The target is Immunity protein 26 from Paenibacillus.

Target sequence: MPKKKIESQMGDIFSIAIDDEKFCYGQIVGMDTIVIYDIVVNEGQSIEDITSSSIMFLVHTTDAYIEDGKWHLLGNAPVSENIEFPQYKTYTLDGYVIINHNSNKLRKENKVEETSLTGKKSYTPNVVEEAVKSKFIRNEETPFTQRFLYTK

Starting minibinder sequence: NSEEEREKLLDKLMDILFMIIEEYPDKRIRNYIVREFEKAIEDPEILEKLRKMSEEERLEFFRKRFGLQ

The two are predicted to dock like this:
């Protein structure tokens, strides 16, 4: 029998070690989509305290680090219905369309004014780690970390 | 020139990675691809070679590196 592998699930809560002493926390909130909560501690935190924190980042990434244990799985909690997920535009054979965070087609681009939407962009987990370190440890406000800021 | 140009390069390489990943729904393969990509971009010599390549050469480089068809 092959060994059972960790399979990530919607709502999974995980920690990221950002230096030798400090952790931050995230949650799977959609397909290839996580949030990073605005909380950094040097001790463990309850899932309730984590999910009650404000959201700092919303980012598209793979679950590779969760599944291989580089990001430590803590448990699971319901995904808040109050998360305002961004929408994106993308090019298809039929022209530009608007998609949601799961890449589901919502509508055709109705007018030029919706060009303020950007394309959906995904990042590897190591980039997410650099972003949280930049923000939480180095207190940097760069164009790089601004890409991930949750705008609500 | 330096940090901004590096970020622009990494941004383009990220797009190539996710084009490749879409071809492989198996999560084990995706996780392998992600880790091999990360190793490549963390190596300054490899990153410098990628900087000089065209987008087609970059795509071929990664497909060859991943050992996938």
């Amino acid at each position: 029998m092959p060994k059972k592998k960790i399979e990530s699930q919607m709502g999974d809560i995980f920690s990221i070690a950002i230096d030798d002493e400090k952790f931050c926390y995230g949650q799977i909130v959609g397909m290839d989509t996580i949030v990073i909560y605005d909380i950094v501690v040097n001790e463990g935190q309850s899932i309730e305290d984590i999910t009650s924190s404000s959201i700092m980042f919303l980012v598209h990434t793979t679950d590779a680090y969760i599944e291989d244990g580089k990001w430590h799985l803590l448990g699971n909690a319901p995904v808040s219905e109050n998360i305002e997920f961004p929408q994106y535009k993308t090019y298809t054979l039929d022209g530009y369309v608007i998609i949601n965070h799961n890449s589901n087609k919502l509508r055709k681009e109705n007018k030029v004014e919706e060009t303020s939407l950007t394309g959906k962009k995904s990042y590897t987990p190591n980039v997410v780690e650099e972003a949280v370190k930049s923000k939480f440890i180095r207190n940097e406000e760069t164009p790089f970390t601004q890409r991930f800021l949750y705008t609500k | 020139n330096s940090e901004e140009e590096r970020e622009k390069l990494l941004d383009k390489l990220m797009d190539i990675l996710f084009m490749i990943i879409e071809e492989y729904p198996d999560k084990r393969i995706r996780n392998y691809i992600v880790r091999e990509f990360e190793k490549a971009i963390e190596d300054p010599e490899i990153l410098e070679k990628l900087r000089k390549m065209s987008e087609e050469e970059r795509l071929e480089f990664f497909r060859k590196r991943f050992g996938l068809q």

Nothing here has been measured in the lab; all structures and effects on binding are computed predictions.

What happens when the binder's second helix takes the mutation N31M? Predicted binding is weaker than for the baseline, the best design so far, which for now is the starting sequence. N31 rests against target A64 and hydrogen-bonds to target E67. Methionine cannot supply that bond, a plausible cost, though the mutant's position on the target is too uncertain to confirm it.

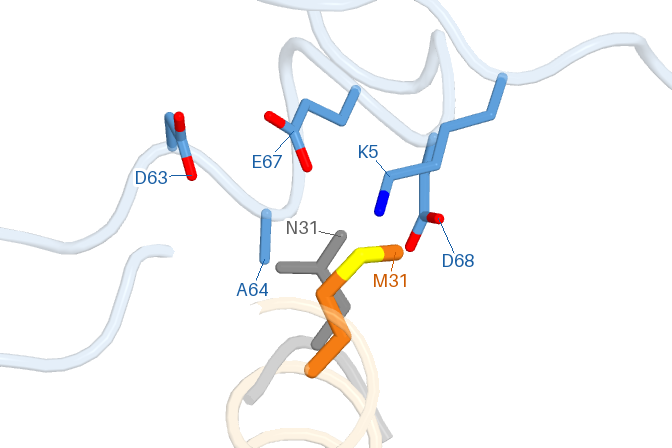
N31M is shown with target K5, D63, A64, E67 and D68, with the old side chain gray, the new one orange and target residues blue. The close-ups each come from a single predicted structure, whose polar contacts are dashed; the text counts only contacts that most of the models share.

How does the binder fare with E38F, farther along that helix? The result is a large predicted loss. E38 lies against target Y65, T124 and N126, hydrogen-bonding to Y65 and the backbone of N126. No reliable complex emerges with phenylalanine, whose rigid ring may be too bulky here.

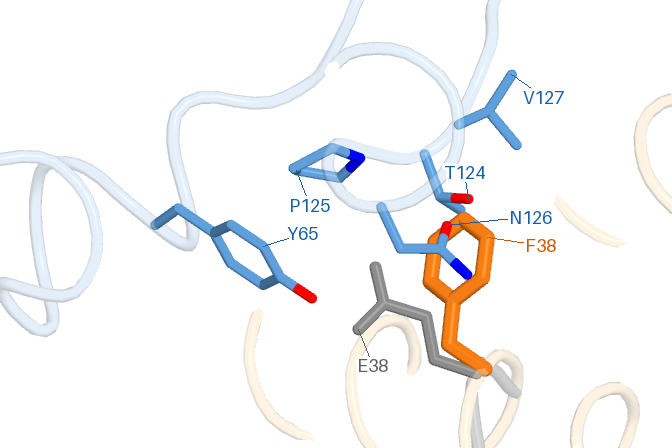
E38F is overlaid on the baseline pose beside target Y65, T124, P125, N126 and V127.

What about R30M together with E38K? This pair is expected to reduce affinity sharply. Binder R30 only grazes target D32, so suspicion falls on reversing the charge of the well-connected E38. The design cannot be placed with confidence, however, and does not separate the two effects.

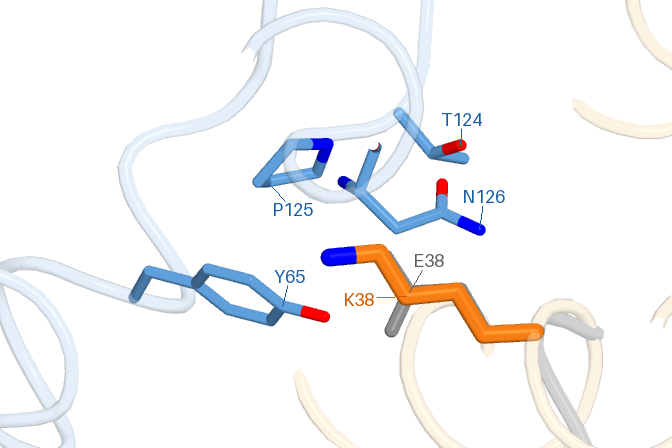
E38K is superimposed on the baseline pose near target Y65, T124, P125 and N126.

Does M14V, in the binder's first helix, make a difference? Predicted binding is much weaker. M14 reaches target Y123, T124 and V127. The mutant's contacts are uncertain, but valine is shorter and less comfortable in a helix, and probably cannot cover the same patch.

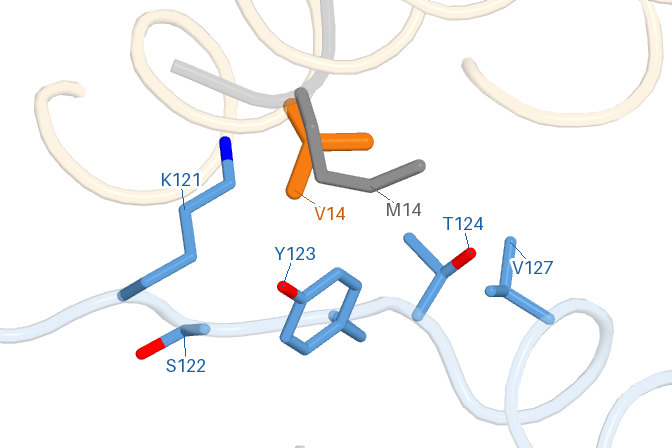
M14V appears with target K121, S122, Y123, T124 and V127.

What does K27S do in the second helix? Predicted binding is essentially unchanged, and the baseline stays. Binder K27 touches target D63 and forms salt bridges with it and target E67, whereas serine merely brushes E67. Those bridges seem to contribute little overall, as is common for charges that water can also satisfy.

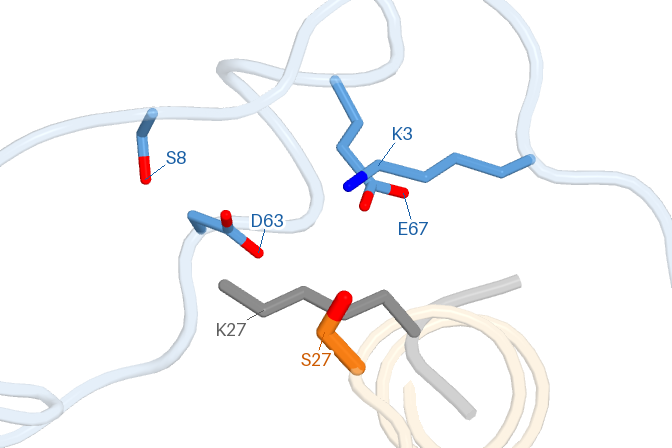
K27S is drawn with target K3, S8, D63 and E67.

How do D15E and N31Y behave together? They bring a large predicted loss. Binder D15 has a salt bridge to target K121, while binder N31 engages target A64 and E67. Glutamate keeps the charge but lengthens the reach, and tyrosine adds a large ring. Either could disturb the fit, and there is no dependable structure to decide between them.

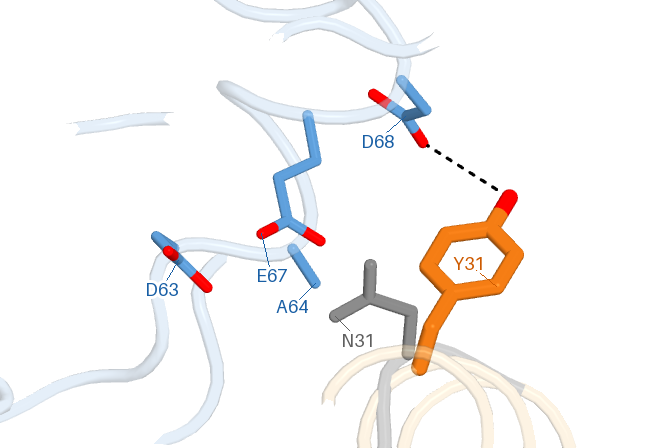
N31Y is shown beside target D63, A64, E67 and D68.

What if the second helix carries E38R and E42H? Expected affinity falls steeply. Binder E42 hardly reaches target N126, while binder E38 bonds to target Y65 and N126. A long, positive arginine at 38 is therefore the likelier cause, although the mutations come together and the new binding arrangement is unresolved.

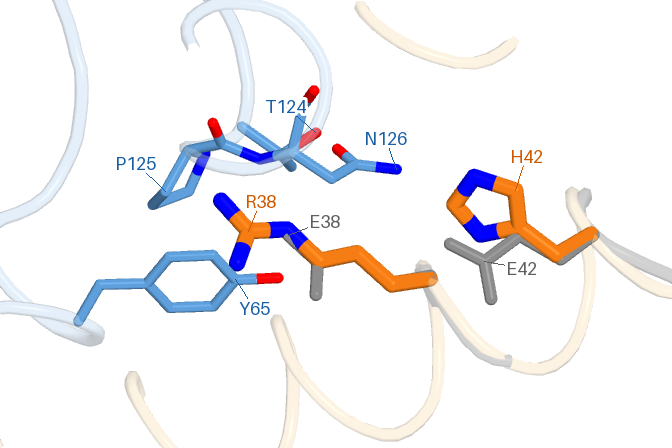
E38R and E42H are laid onto the baseline pose with target Y65, T124, P125 and N126.

What follows from pairing R30Y with V34I? Predicted binding is weaker. Binder V34 nestles against target T62 and T124, and binder R30 skims target D32. Isoleucine's extra carbon might crowd a snug site, or the tyrosine might fit poorly; without a trustworthy complex, both remain guesses.

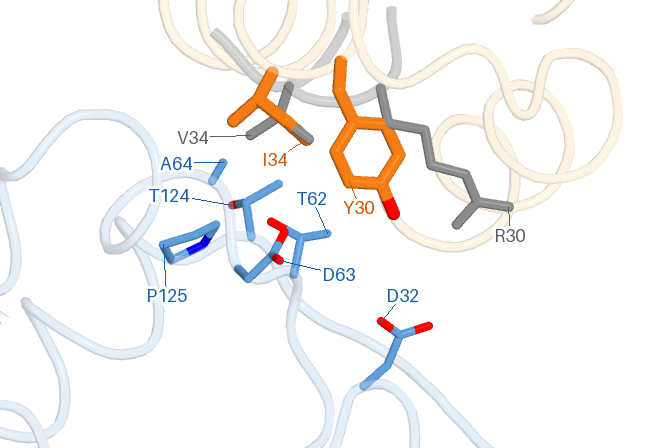
V34I and R30Y appear with target D32, T62, D63, A64, T124 and P125.

How does a design with the neighboring mutations F37W and E38R compare? It shows a large predicted loss and no well-defined placement. Binder F37 and E38 both touch target T124, and both become larger. Sharing E38R with an earlier design casts suspicion on arginine, but leaves tryptophan's own effect unknown.

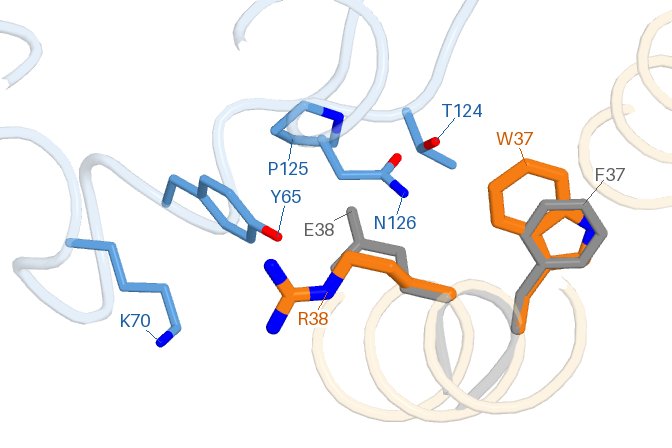
E38R and F37W are overlaid on the baseline pose near target Y65, K70, T124, P125 and N126.

What is the effect of M14H in the first helix? It is expected to enhance affinity greatly, and this design becomes the baseline. Histidine gives up methionine's contact with target V127 but still lies against target Y123 and T124, and adds hydrogen bonds to both the backbone and side chain of T124. A ring that covers the patch while satisfying its polar groups probably explains the advantage over methionine and valine.

Elsewhere, binder E3 and E7 now touch target P143, and binder E7 forms a salt bridge with target R147. Binder D11 loses its packing and backbone hydrogen bond with target K121.

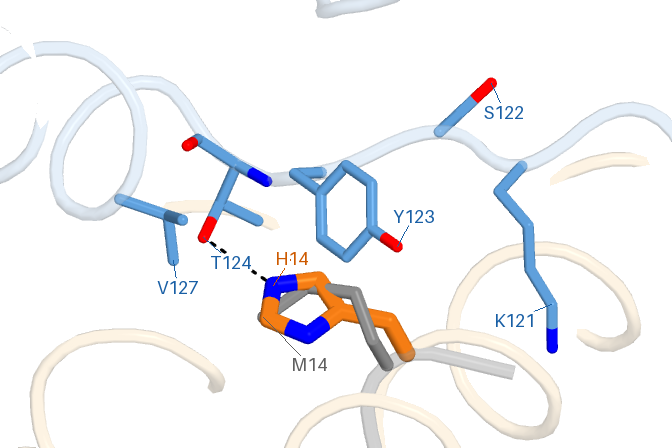
M14H is shown among target K121, S122, Y123, T124 and V127.

With H14 in place, what does D11E do? Predicted binding is much weaker. In this baseline, binder D11 packs against and hydrogen-bonds to target Y123, and pairs with target R147. Glutamate retains only the salt bridge. Binder V34 picks up target A64, but binder E3 and E7 leave target P143 and binder L10 leaves target F144. One extra carbon appears enough to unsettle the first helix's fit.

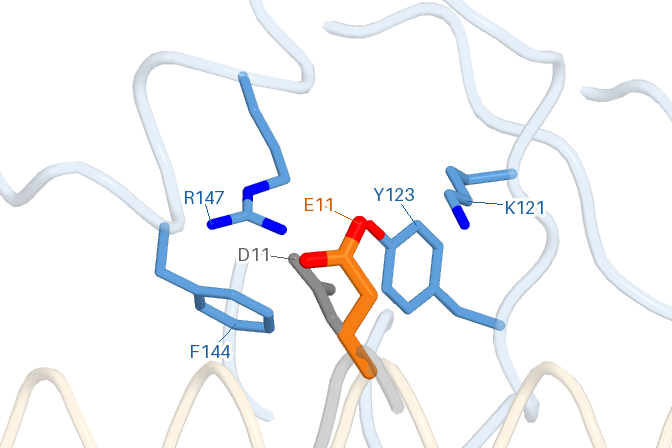
D11E is drawn beside target K121, Y123, F144 and R147.

Does exchanging one positive side chain for another, K27R, matter? It gives a predicted loss. Arginine keeps the salt bridge to target D63, drops the one to target E67 and touches the target's own E7, while binder R35 takes up E67. Since serine earlier shed both bridges without apparent cost, the cause may lie farther away: binder E3 loses target P143, and binder E7 loses its bridge to target R147.

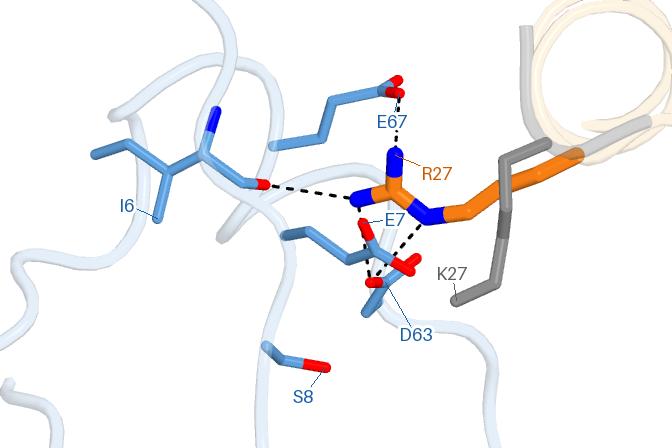
K27R appears with target I6, E7, S8, D63 and E67.

What comes of F18L in the first helix? Leucine is expected to reduce affinity. The ring of F18 spans target T62, S122 and Y123, whereas leucine meets target K120, K121 and S122. New polar links join binder D11, E22 and R30 to target K121, S103 and D32, respectively, but binder E3 and E7 lose their packing on the target's P143/F144 patch. The ring may help set the binder's orientation.

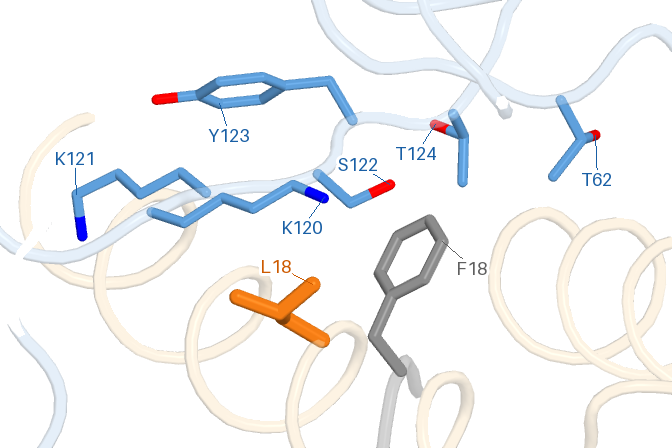
F18L is shown with target T62, K120, K121, S122, Y123 and T124.

How does the binder respond to the neutral amide of D11Q? The predicted loss is large. Glutamine touches target R147 without a salt bridge and lacks aspartate's contacts with target Y123. Binder D15 and M19 find target Y91, with M19 also reaching target T92, while binder E3 and E7 leave the P143/F144 patch. Glutamate fares poorly too, which suggests that aspartate's short reach matters beyond its charge.

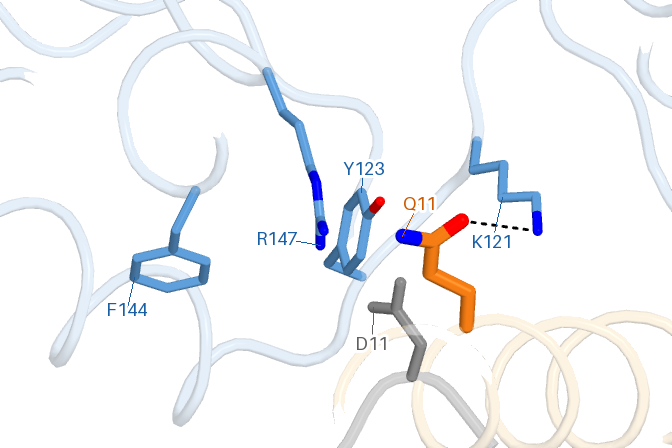
D11Q is drawn near target K121, Y123, F144 and R147.

What do R6Q and E7A do near the start of the first helix? Predicted binding is much stronger, and both mutations join H14 in the baseline. Neither arginine nor glutamine at binder position 6 makes a lasting target contact. Alanine at 7 keeps the packing against target P143 and F144, and binder E4 takes over the salt bridge to target R147. A small, helix-friendly side chain may suit this nonpolar patch, but neither mutation is tested alone, so the credit belongs to the pair.

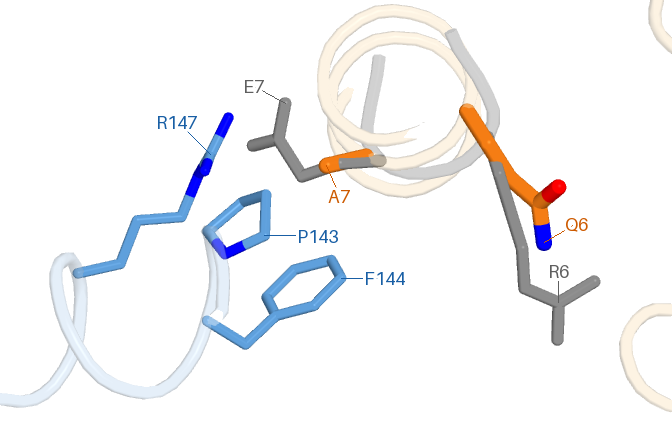
E7A and R6Q appear with target P143, F144 and R147.

What if A7V is combined with E42F? Expected affinity declines. Valine still touches target P143 and F144, while phenylalanine trades a hydrogen bond to target N126 for packing against N126 and E130. The bridge from binder E4 to target R147 disappears, as does the packing of binder D11 and D15 on target Y123 and K121, respectively. Valine may nudge the first helix outward, though E42F could also be responsible.

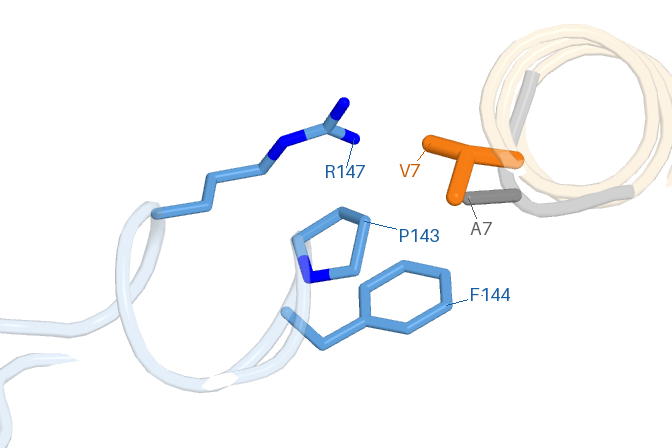
A7V is shown against target P143, F144 and R147.

Where does E38I leave the binder? Predicted binding is about the same, so the baseline keeps E38. Isoleucine loses the hydrogen bonds to target Y65 and N126, yet still packs against both and target T124, and adds target P125. Contacts also shuffle around binder D11, D15 and K27. Compact nonpolar packing apparently compensates for those bonds, so a negative charge does not seem essential here.

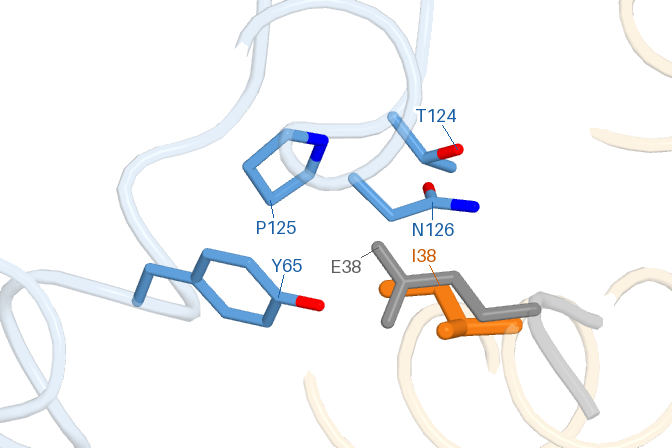
E38I is drawn with target Y65, T124, P125 and N126.

What is the effect of L47R, in the binder's third helix? The outcome is a predicted loss. Neither side chain has a consistent contact with the target, so the interface offers no explanation. Replacing leucine with a charged residue might disturb the binder's own fold.

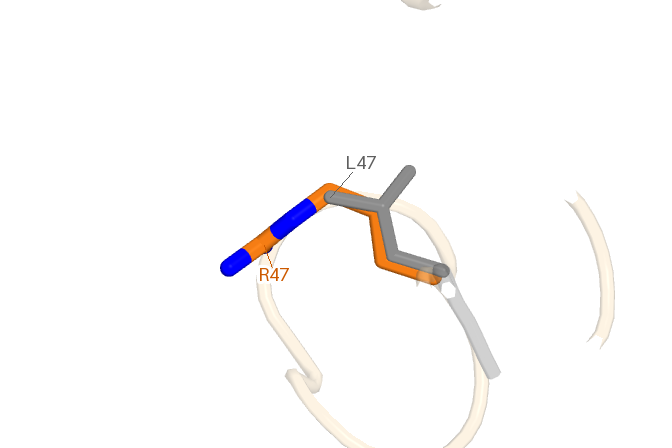
L47R is shown with no target residue near enough to draw.

How does E38K fare by itself? Predicted binding is much weaker. Lysine keeps only a contact with target N126, losing both hydrogen bonds and the packing on target Y65 and T124. Binder K27 and R30 gain links to target S8 and D32, respectively, but binder E3 and A7 leave target P143 and binder E4 parts from target R147. Given that isoleucine is tolerated, lysine's length and positive charge are likelier culprits than the missing bonds alone.

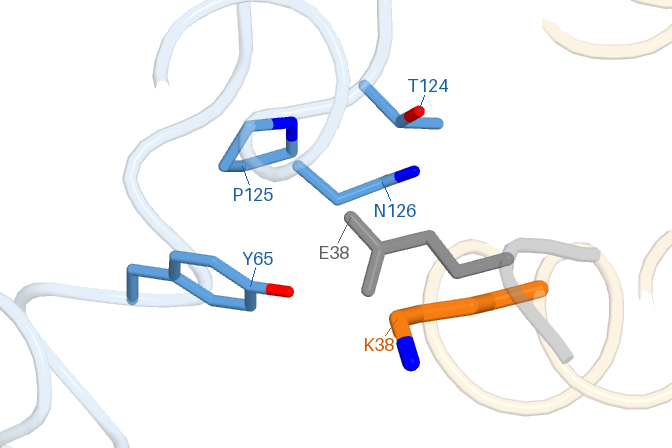
E38K appears beside target Y65, T124, P125 and N126.

The best design overall carries R6Q, E7A and M14H. Its predicted binding is much stronger than that of the starting design, and its interface is modelled with confidence.

Final sequence: NSEEEQAKLLDKLHDILFMIIEEYPDKRIRNYIVREFEKAIEDPEILEKLRKMSEEERLEFFRKRFGLQ

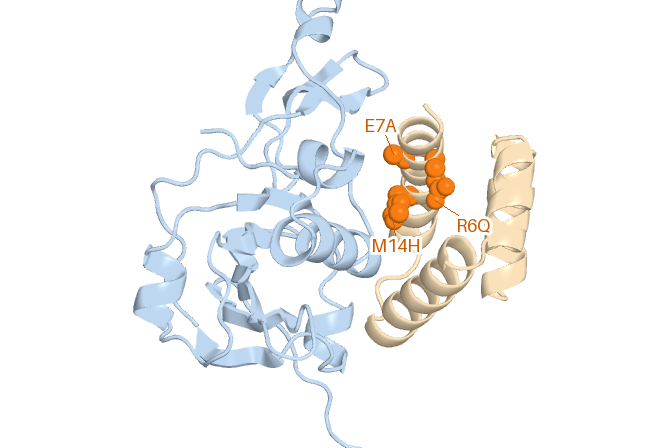
The whole final complex shows the target in pale blue and the binder in pale orange, with the side chains changed by R6Q, E7A and M14H as orange spheres.

Against this target, the predictions favor a binder whose first two helices meet around target Y123 and T124. On the first helix, they prefer histidine at 14 to pack and hydrogen-bond there, a short aspartate at 11 to link target Y123 and R147, and an aromatic ring at 18 to span target T62, S122 and Y123. They also favor alanine at binder position 7, tested together with Q6, against target P143 and F144, with binder E4 pairing with target R147. Several designs with weaker predicted binding lose contact with this patch, even when the mutation lies far away.

On the second helix, the predictions favor glutamate or isoleucine at 38, facing target Y65 and N126, and asparagine over methionine at 31, facing target E67. Binder position 27 tolerates serine in place of lysine, at least in the starting design. Binder V34 and F37 cover target T124, but their individual requirements are untested.

The changes to avoid in the binder, according to the predictions, are phenylalanine, lysine and probably arginine at 38, valine at 14, the longer glutamate or glutamine at 11, leucine at 18, and arginine at 27 or 47.